An isoleucine in a loop of the target, a dirigent protein from a flowering plant, lay where the heavy chain (HC) and light chain (LC) of an antibody Fv met.

Target: MSHLHFYFHDILSGKNPSAIKIISPGGEGIYGFGKTFIFDDALTIGPNASTEVIGRAQGIYTFASQSELALLMTLTFEFTQGKYNGSSISILGRNPFMRDVREMPIVGGTGLFRFARGYALAHTLWFDIKSGDATVEYNVFVQHY

Starting binder: VH: QVQLQESGPGLVKPSETLSLTCTVSGFSINGGFWHWVRQAPGKGLEWLGVINYHGRAYYNTPFTSRLTISVDTSKNQFSLKLSSVTAADTAVYYCARQDNAYFGHWGQGTLVTVSS VL: EIVLTQSPDFQSVTPKEKVTITCRASQSVNRFLHWYQQKPDQSPKLLIKHANTLQSGIPSRFSGSGSGTDFTLTINSLEAEDAATYYCQQSFDYPLTFGQGTKLEIK

Structure prediction before any mutation:
Amino acid sequence: MSHLHFYFHDILSGKNPSAIKIISPGGEGIYGFGKTFIFDDALTIGPNASTEVIGRAQGIYTFASQSELALLMTLTFEFTQGKYNGSSISILGRNPFMRDVREMPIVGGTGLFRFARGYALAHTLWFDIKSGDATVEYNVFVQHY
Amino acid sequence: QVQLQESGPGLVKPSETLSLTCTVSGFSINGGFWHWVRQAPGKGLEWLGVINYHGRAYYNTPFTSRLTISVDTSKNQFSLKLSSVTAADTAVYYCARQDNAYFGHWGQGTLVTVSS
Amino acid sequence: EIVLTQSPDFQSVTPKEKVTITCRASQSVNRFLHWYQQKPDQSPKLLIKHANTLQSGIPSRFSGSGSGTDFTLTINSLEAEDAATYYCQQSFDYPLTFGQGTKLEIK
């Protein structure tokens, strides 16, 4: 079992967002059932976004609950540096993002992560209430060959 | 049980700073969103702003120049400072916890009177 | 800013009657509309969350309906203890806003 530790940077604000809204049922607002974003987010070695980029998180998240603030997350972590360069981990999970720490399952992987199993712990370091920008610490525990 | 309790001076002189603290018990403040809401005598509820436990805040537009909300996770508390107060700031001040998208837990409220 | 307009502002009601309070939003808030009860000298108390979901511990005579812009709080068979002011509140977008309130009194 391998333990990966990195920081995920979701940027909705500014001229160069890493996440953009692709579905907005029912108009304006921050929260809404069915609102959906596509993202291509940097993964860094440290909590500051200027630290070394070691990969990218790419996927979609959608507000999938009519009664809770929770996202369905569908994404890959693709590593671009180090031992796992060119390999990826796939995640499909529920993210109740108002919680301090959330667990999402690993549903597969590629390269060195072929047949991967395990889980990811997402811990929000900060979340900008106005913009939706966030930095999330990931601790990923992956069993692979 | 989660409980919220406002504390601070009940009387503040005009032009001074109103300062209140909300103490949270029965639950850790290190999750979720924490709000201040006020109610002037005989009037409705007015949302003032929100802070998360990371210290990121957002304020209602009329208050952006005068309001500061802060959090102290080591004391399980969050606080409000409203500068340059006038008689119009006389109100009952409530702290509230956001449970999902609604206010499921409220403090008892504390009356702050702005008077010479 | 999303304005919530309640109707009526005030109603004097007889026990056992059905009471209906409305809340109209200036734009869609989906189902992010919540109802609170406030008795004199007390903090607000959550009654209904997400338009139609009854909060734990609230009597079943309270119900909510609606989505988008038009919402209704219903009290079936009013009781004397229901004399209070009722507020709707939206959490769809910042700033969070409340309706102006509806005061119910017992005849």

That residue, I129, followed a strand spanning T124 to D128, with the loops around Y31 and E68 nearby. Binder residues carry HC or LC, target residues have no prefix, and numbering is sequential along each chain. Every structure and binding outcome here was computed, not measured.

Trial 1 combined HC G32W, HC I51W and HC N100K, and prediction placed it far below the starting design, the first incumbent. HC N100 had rested against E68 and hydrogen-bonded to the L69 backbone, while the other sites only grazed the target. The variant had no reliable pose, perhaps because the larger side chains did not fit.

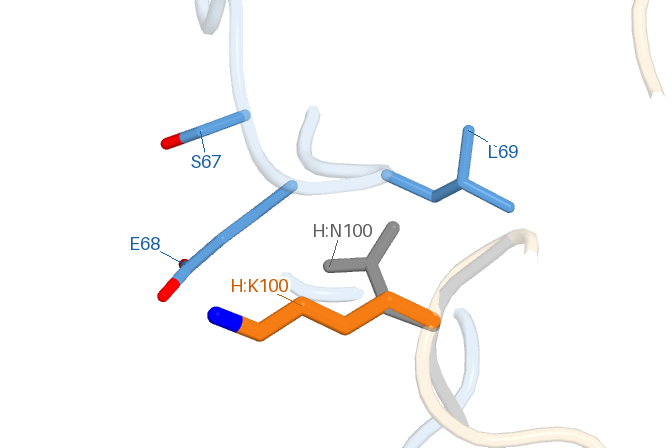
HC N100K overlaid on the earlier pose near E68 and L69, with the old side chain gray, the new one orange and target residues blue. In every panel, a dashed line is a polar contact in that particular model; the text follows the consensus of the predictions, so the two can differ.

Given HC Y58R, LC F32W and LC Y94N in trial 2, diminished binding was expected. The original rings had covered I129 and K130, Y31 and L69, and I30 and I129, respectively. Disturbed aromatic packing was a plausible cause, but the new contacts could not be assigned.

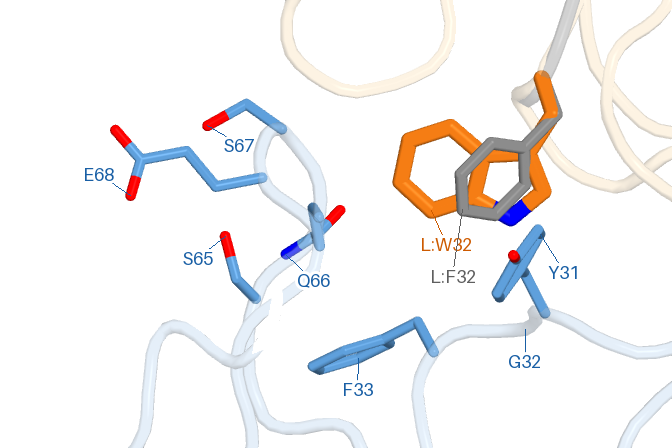
LC F32W overlaid on the earlier pose near Y31 and S67.

In trial 3, HC R56S, HC N100D and LC Y94F were predicted to benefit binding, and all were carried forward. The arginine had packed against W126 and F127 and formed a salt bridge with D128; serine instead hydrogen-bonded to D128 and the I129 backbone. LC F94 still covered I30 and I129. The serine's bonds may have outweighed placing HC D100 beside the similarly charged E68, although no mutation was tested alone.

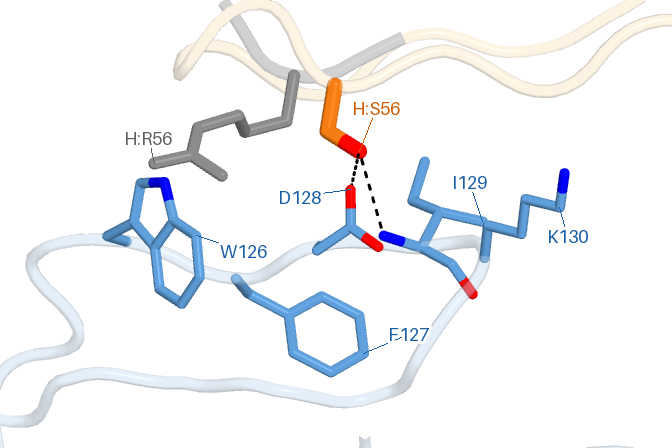
HC R56S beside W126, D128 and I129.

Predicted binding after HC A101W and LC F32I, trial 4, was about unchanged, so the incumbent stayed. Both positions gave up L69, while the tryptophan reached I30 and Y31 and the isoleucine retained Y31. Gains and losses apparently cancelled.

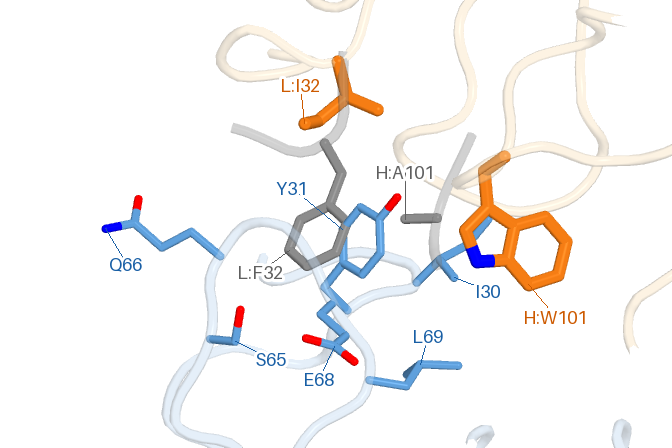
LC F32I and HC A101W near I30, Y31 and L69.

The LC F92E and LC D93R variant of trial 5 was dropped for weaker predicted binding. LC F92 had lain along the loop around E28, pairing backbones with I30. In a shifted pose, glutamate bonded to the E28 and G29 backbones instead, and arginine lost the aspartate's packing on G29. Packing on L69 also fell away, which may have contributed.

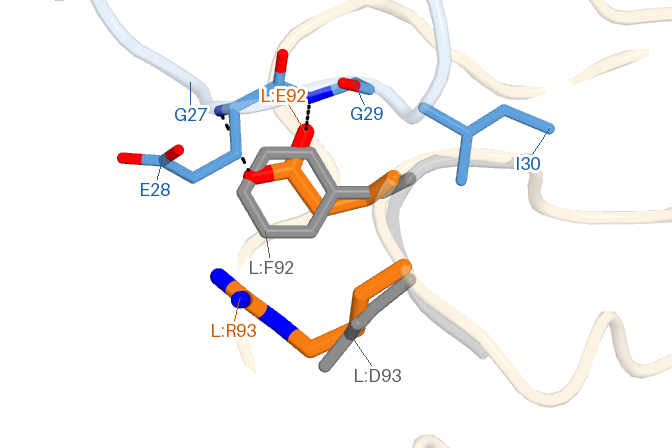
LC F92E and LC D93R near E28 and G29, with the old binder overlaid on the new pose.

In trial 6, HC D100N and LC F92N boosted modelled binding and entered the incumbent. The restored HC N100 bonded to the S65 backbone and lay against Q66, S67 and E68, plausibly relieving charge repulsion. LC N92 exchanged the phenylalanine's contacts for a bond to the G26 backbone, and HC H54 regained T124.

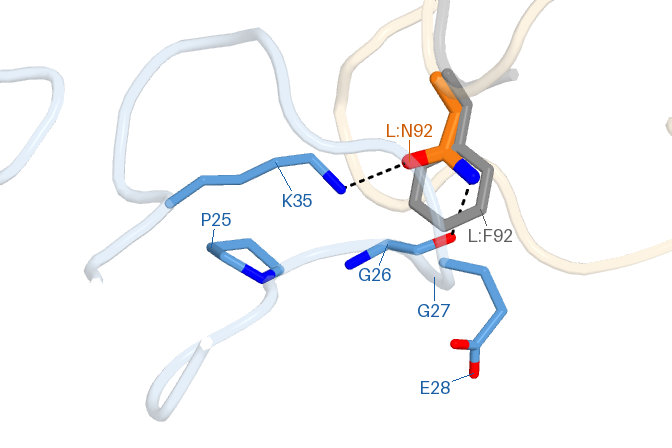
LC F92N near G26 and E28, with the old binder overlaid on the new pose.

Trial 7, with HC G31Y, HC N100D and LC F94Y, was computed to rank far below the incumbent. HC Y31 only brushed the target, and LC Y94 kept its predecessor's contacts. HC D100 returned a negative charge to E68, while HC Y53 lost its hold on target D100; either could have mattered.

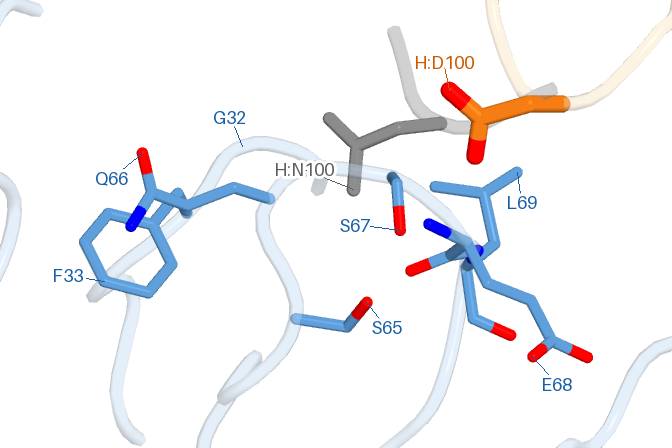
HC N100D beside S65, E68 and L69.

With HC F33I, LC V29Y and LC D93G in trial 8, expected binding was greatly diminished. HC F33 had nestled among Y31, L69, M98, F127 and I129, LC D93 had bonded to the G29 backbone, and LC V29 had skimmed G26. No dependable pose emerged; isoleucine may have been too small for that hydrophobic patch.

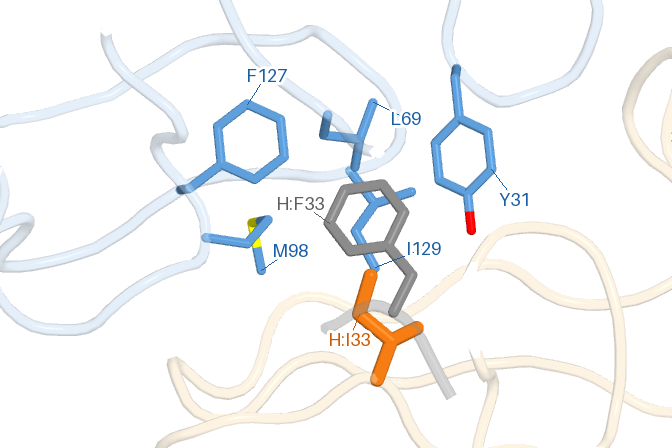
HC F33I among Y31, M98, F127 and I129.

Applied in trial 9, LC F32Y, LC F94Y and LC L96F were predicted to be beneficial, giving a new incumbent. The pose shifted: LC F32 had touched P25, G32, F33 and K35, whereas LC Y32 packed against Y31 and bonded to its backbone. LC Y94 bridged I30 and I129, and LC F96 reached I30, where leucine had made no steady contact. HC Q98 also bonded to Y31, and LC N92 to the I30 backbone, suggesting a shared grip on this loop.

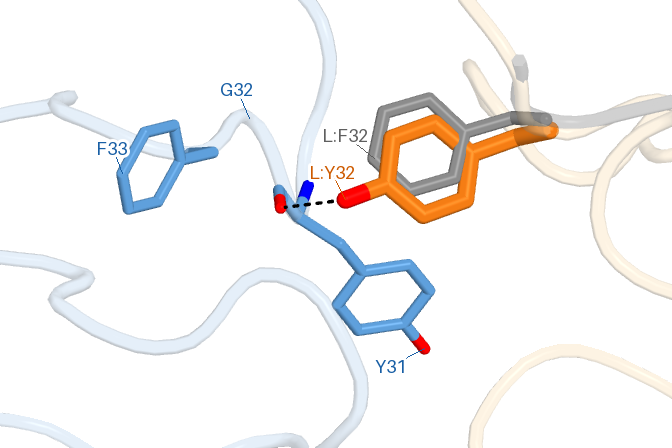
LC F32Y near Y31, G32 and F33, with the old binder overlaid on the new pose.

Binding after HC N30S, HC H54L and LC Y94T, trial 10, was predicted to fall sharply, with no trustworthy pose. HC N30 had been peripheral, but HC H54 had bonded to the T124 and L125 backbones. A leucine side chain cannot hydrogen-bond, and threonine probably could not span I30 and I129.

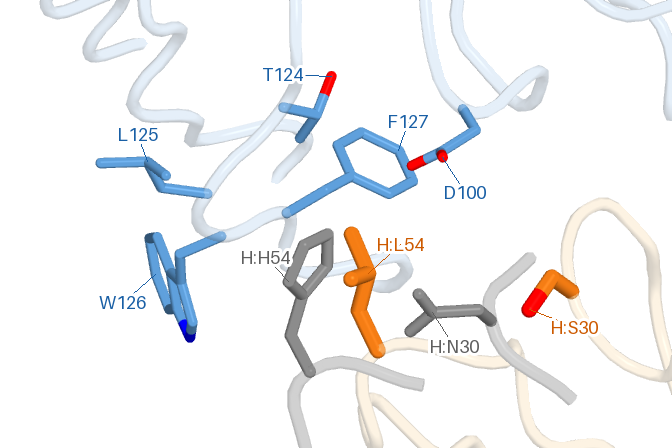
HC H54L and HC N30S near D100, T124 and L125.

The trial 11 variant, HC H54W, HC Y58P and LC Y32G, was discarded for far poorer computed binding. It could not be placed with confidence. The histidine's bonds to the strand were at stake, along with the rings packed against I129, K130 and Y31, so several causes were possible.

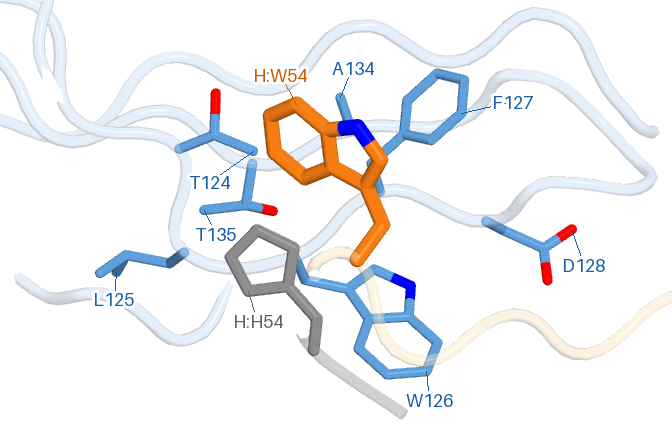
HC H54W overlaid on the earlier pose near T124, L125 and W126.

In trial 12, HC A57V and LC Y94V greatly reduced modelled binding and left the pose uncertain. HC A57 had scarcely met I129, so losing the tyrosine between I30 and I129 seemed the likelier cause, though HC V57 might have distorted its own loop.

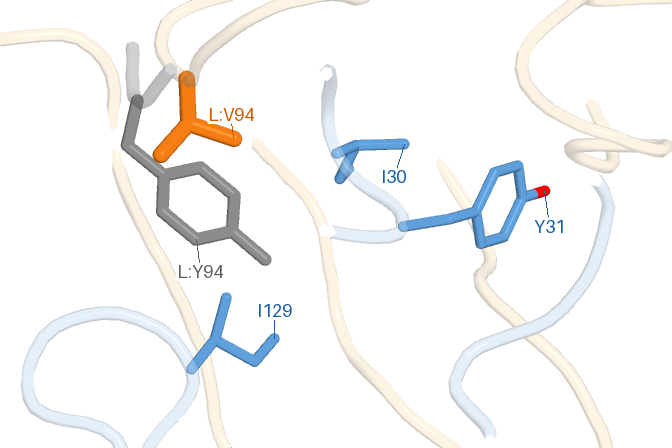
LC Y94V beside I30, Y31 and I129.

For LC N92L, LC Y94L and LC F96R in trial 13, prediction gave a rank far below the incumbent. All the replaced residues had engaged I30. No credible pose resulted, perhaps because rings were removed and a charge introduced beside that nonpolar side chain.

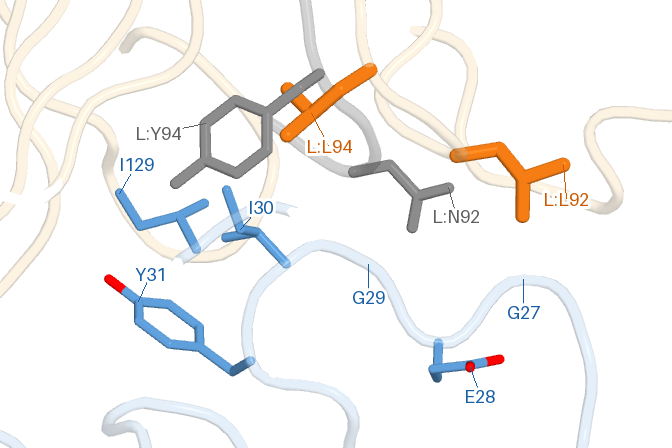
LC N92L and LC Y94L near G29, I30 and I129.

Given HC N100D and LC Y32F in trial 14, weaker binding was expected. Phenylalanine kept the packing on Y31 but lost the hydrogen bond to its backbone. Aspartate traded a bond to the S67 backbone for one to that of L69 and pressed against E68. As in trial 7, HC Y53 let go of target D100. The missing hydroxyl and the like charges may both have counted.

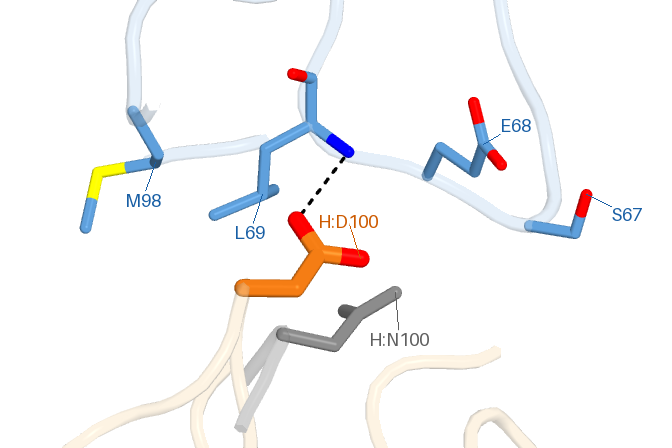
HC N100D beside S67, E68 and L69.

In trial 15, HC Q98Y, LC D93L and LC Y94L were predicted to be highly detrimental, and the pose was unresolved. LC D93 had made only glancing contact, so suspicion fell on replacing the glutamine bonded to Y31 and the ring bridging I30 and I129.

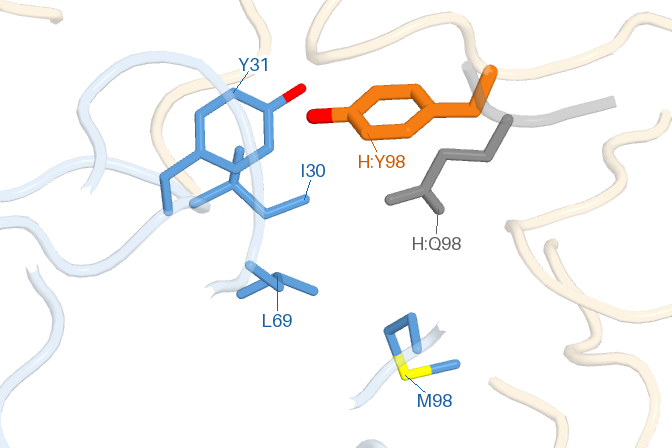
HC Q98Y near I30, Y31 and L69.

Modelled binding after HC V50E, HC Y53R and LC R31E, trial 16, was much reduced. The original residues had packed against I129, bonded to target D100 and bonded to the Q66 backbone, respectively. Burying glutamate beside I129 was probably costly, though there was no firm pose to show it.

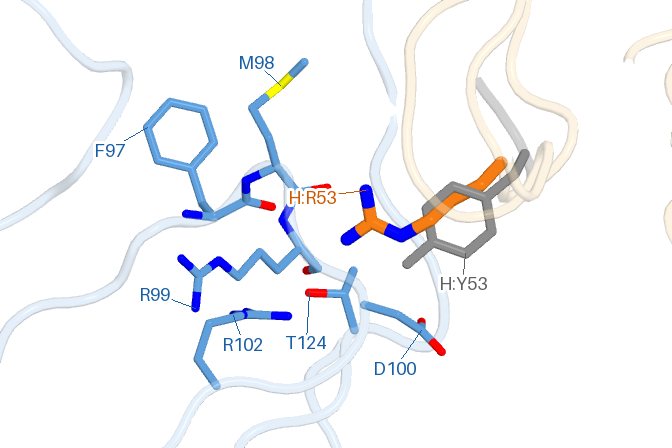
HC Y53R overlaid on the earlier pose near target R99, D100 and R102.

The best design was that of trial 9, predicted to bind far better than the start, from which it differed by HC R56S, LC F32Y, LC F92N and LC L96F.

Final binder: VH: QVQLQESGPGLVKPSETLSLTCTVSGFSINGGFWHWVRQAPGKGLEWLGVINYHGSAYYNTPFTSRLTISVDTSKNQFSLKLSSVTAADTAVYYCARQDNAYFGHWGQGTLVTVSS VL: EIVLTQSPDFQSVTPKEKVTITCRASQSVNRYLHWYQQKPDQSPKLLIKHANTLQSGIPSRFSGSGSGTDFTLTINSLEAEDAATYYCQQSNDYPFTFGQGTKLEIK

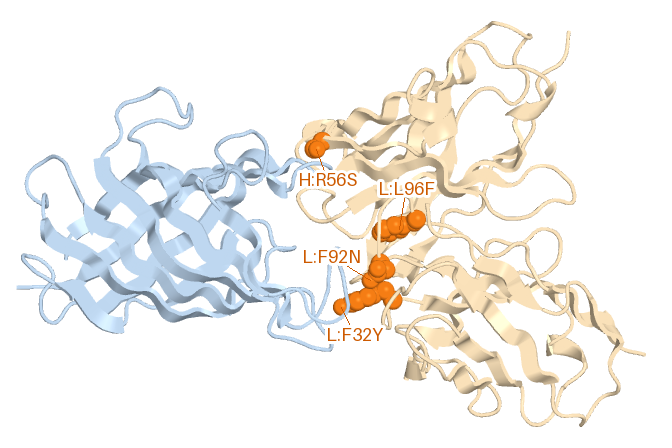
The final complex, with the target pale blue, the binder pale orange and side chains that differ from the start as orange spheres.

Against this target, the predictions favored a nonpolar, largely aromatic surround for I129 and I30, supplied by HC F33, HC V50, HC Y58, LC F96 and tyrosine or phenylalanine at LC 94. They also favored hydrogen-bonding residues around it: HC N52, HC H54 and a small HC S56 along the strand, HC Y53 at target D100, LC Y32 and HC Q98 at Y31, the LC N92 backbone at I30, and LC R31 and a neutral HC N100 along the loop bearing E68. Because mutations came in groups, these preferences remained inferences. The changes to avoid appeared to be losing the ring at LC 94, charging the hydrophobic center, replacing HC H54 with a hydrophobic residue and placing an acid beside E68, although trial 3 tolerated the last.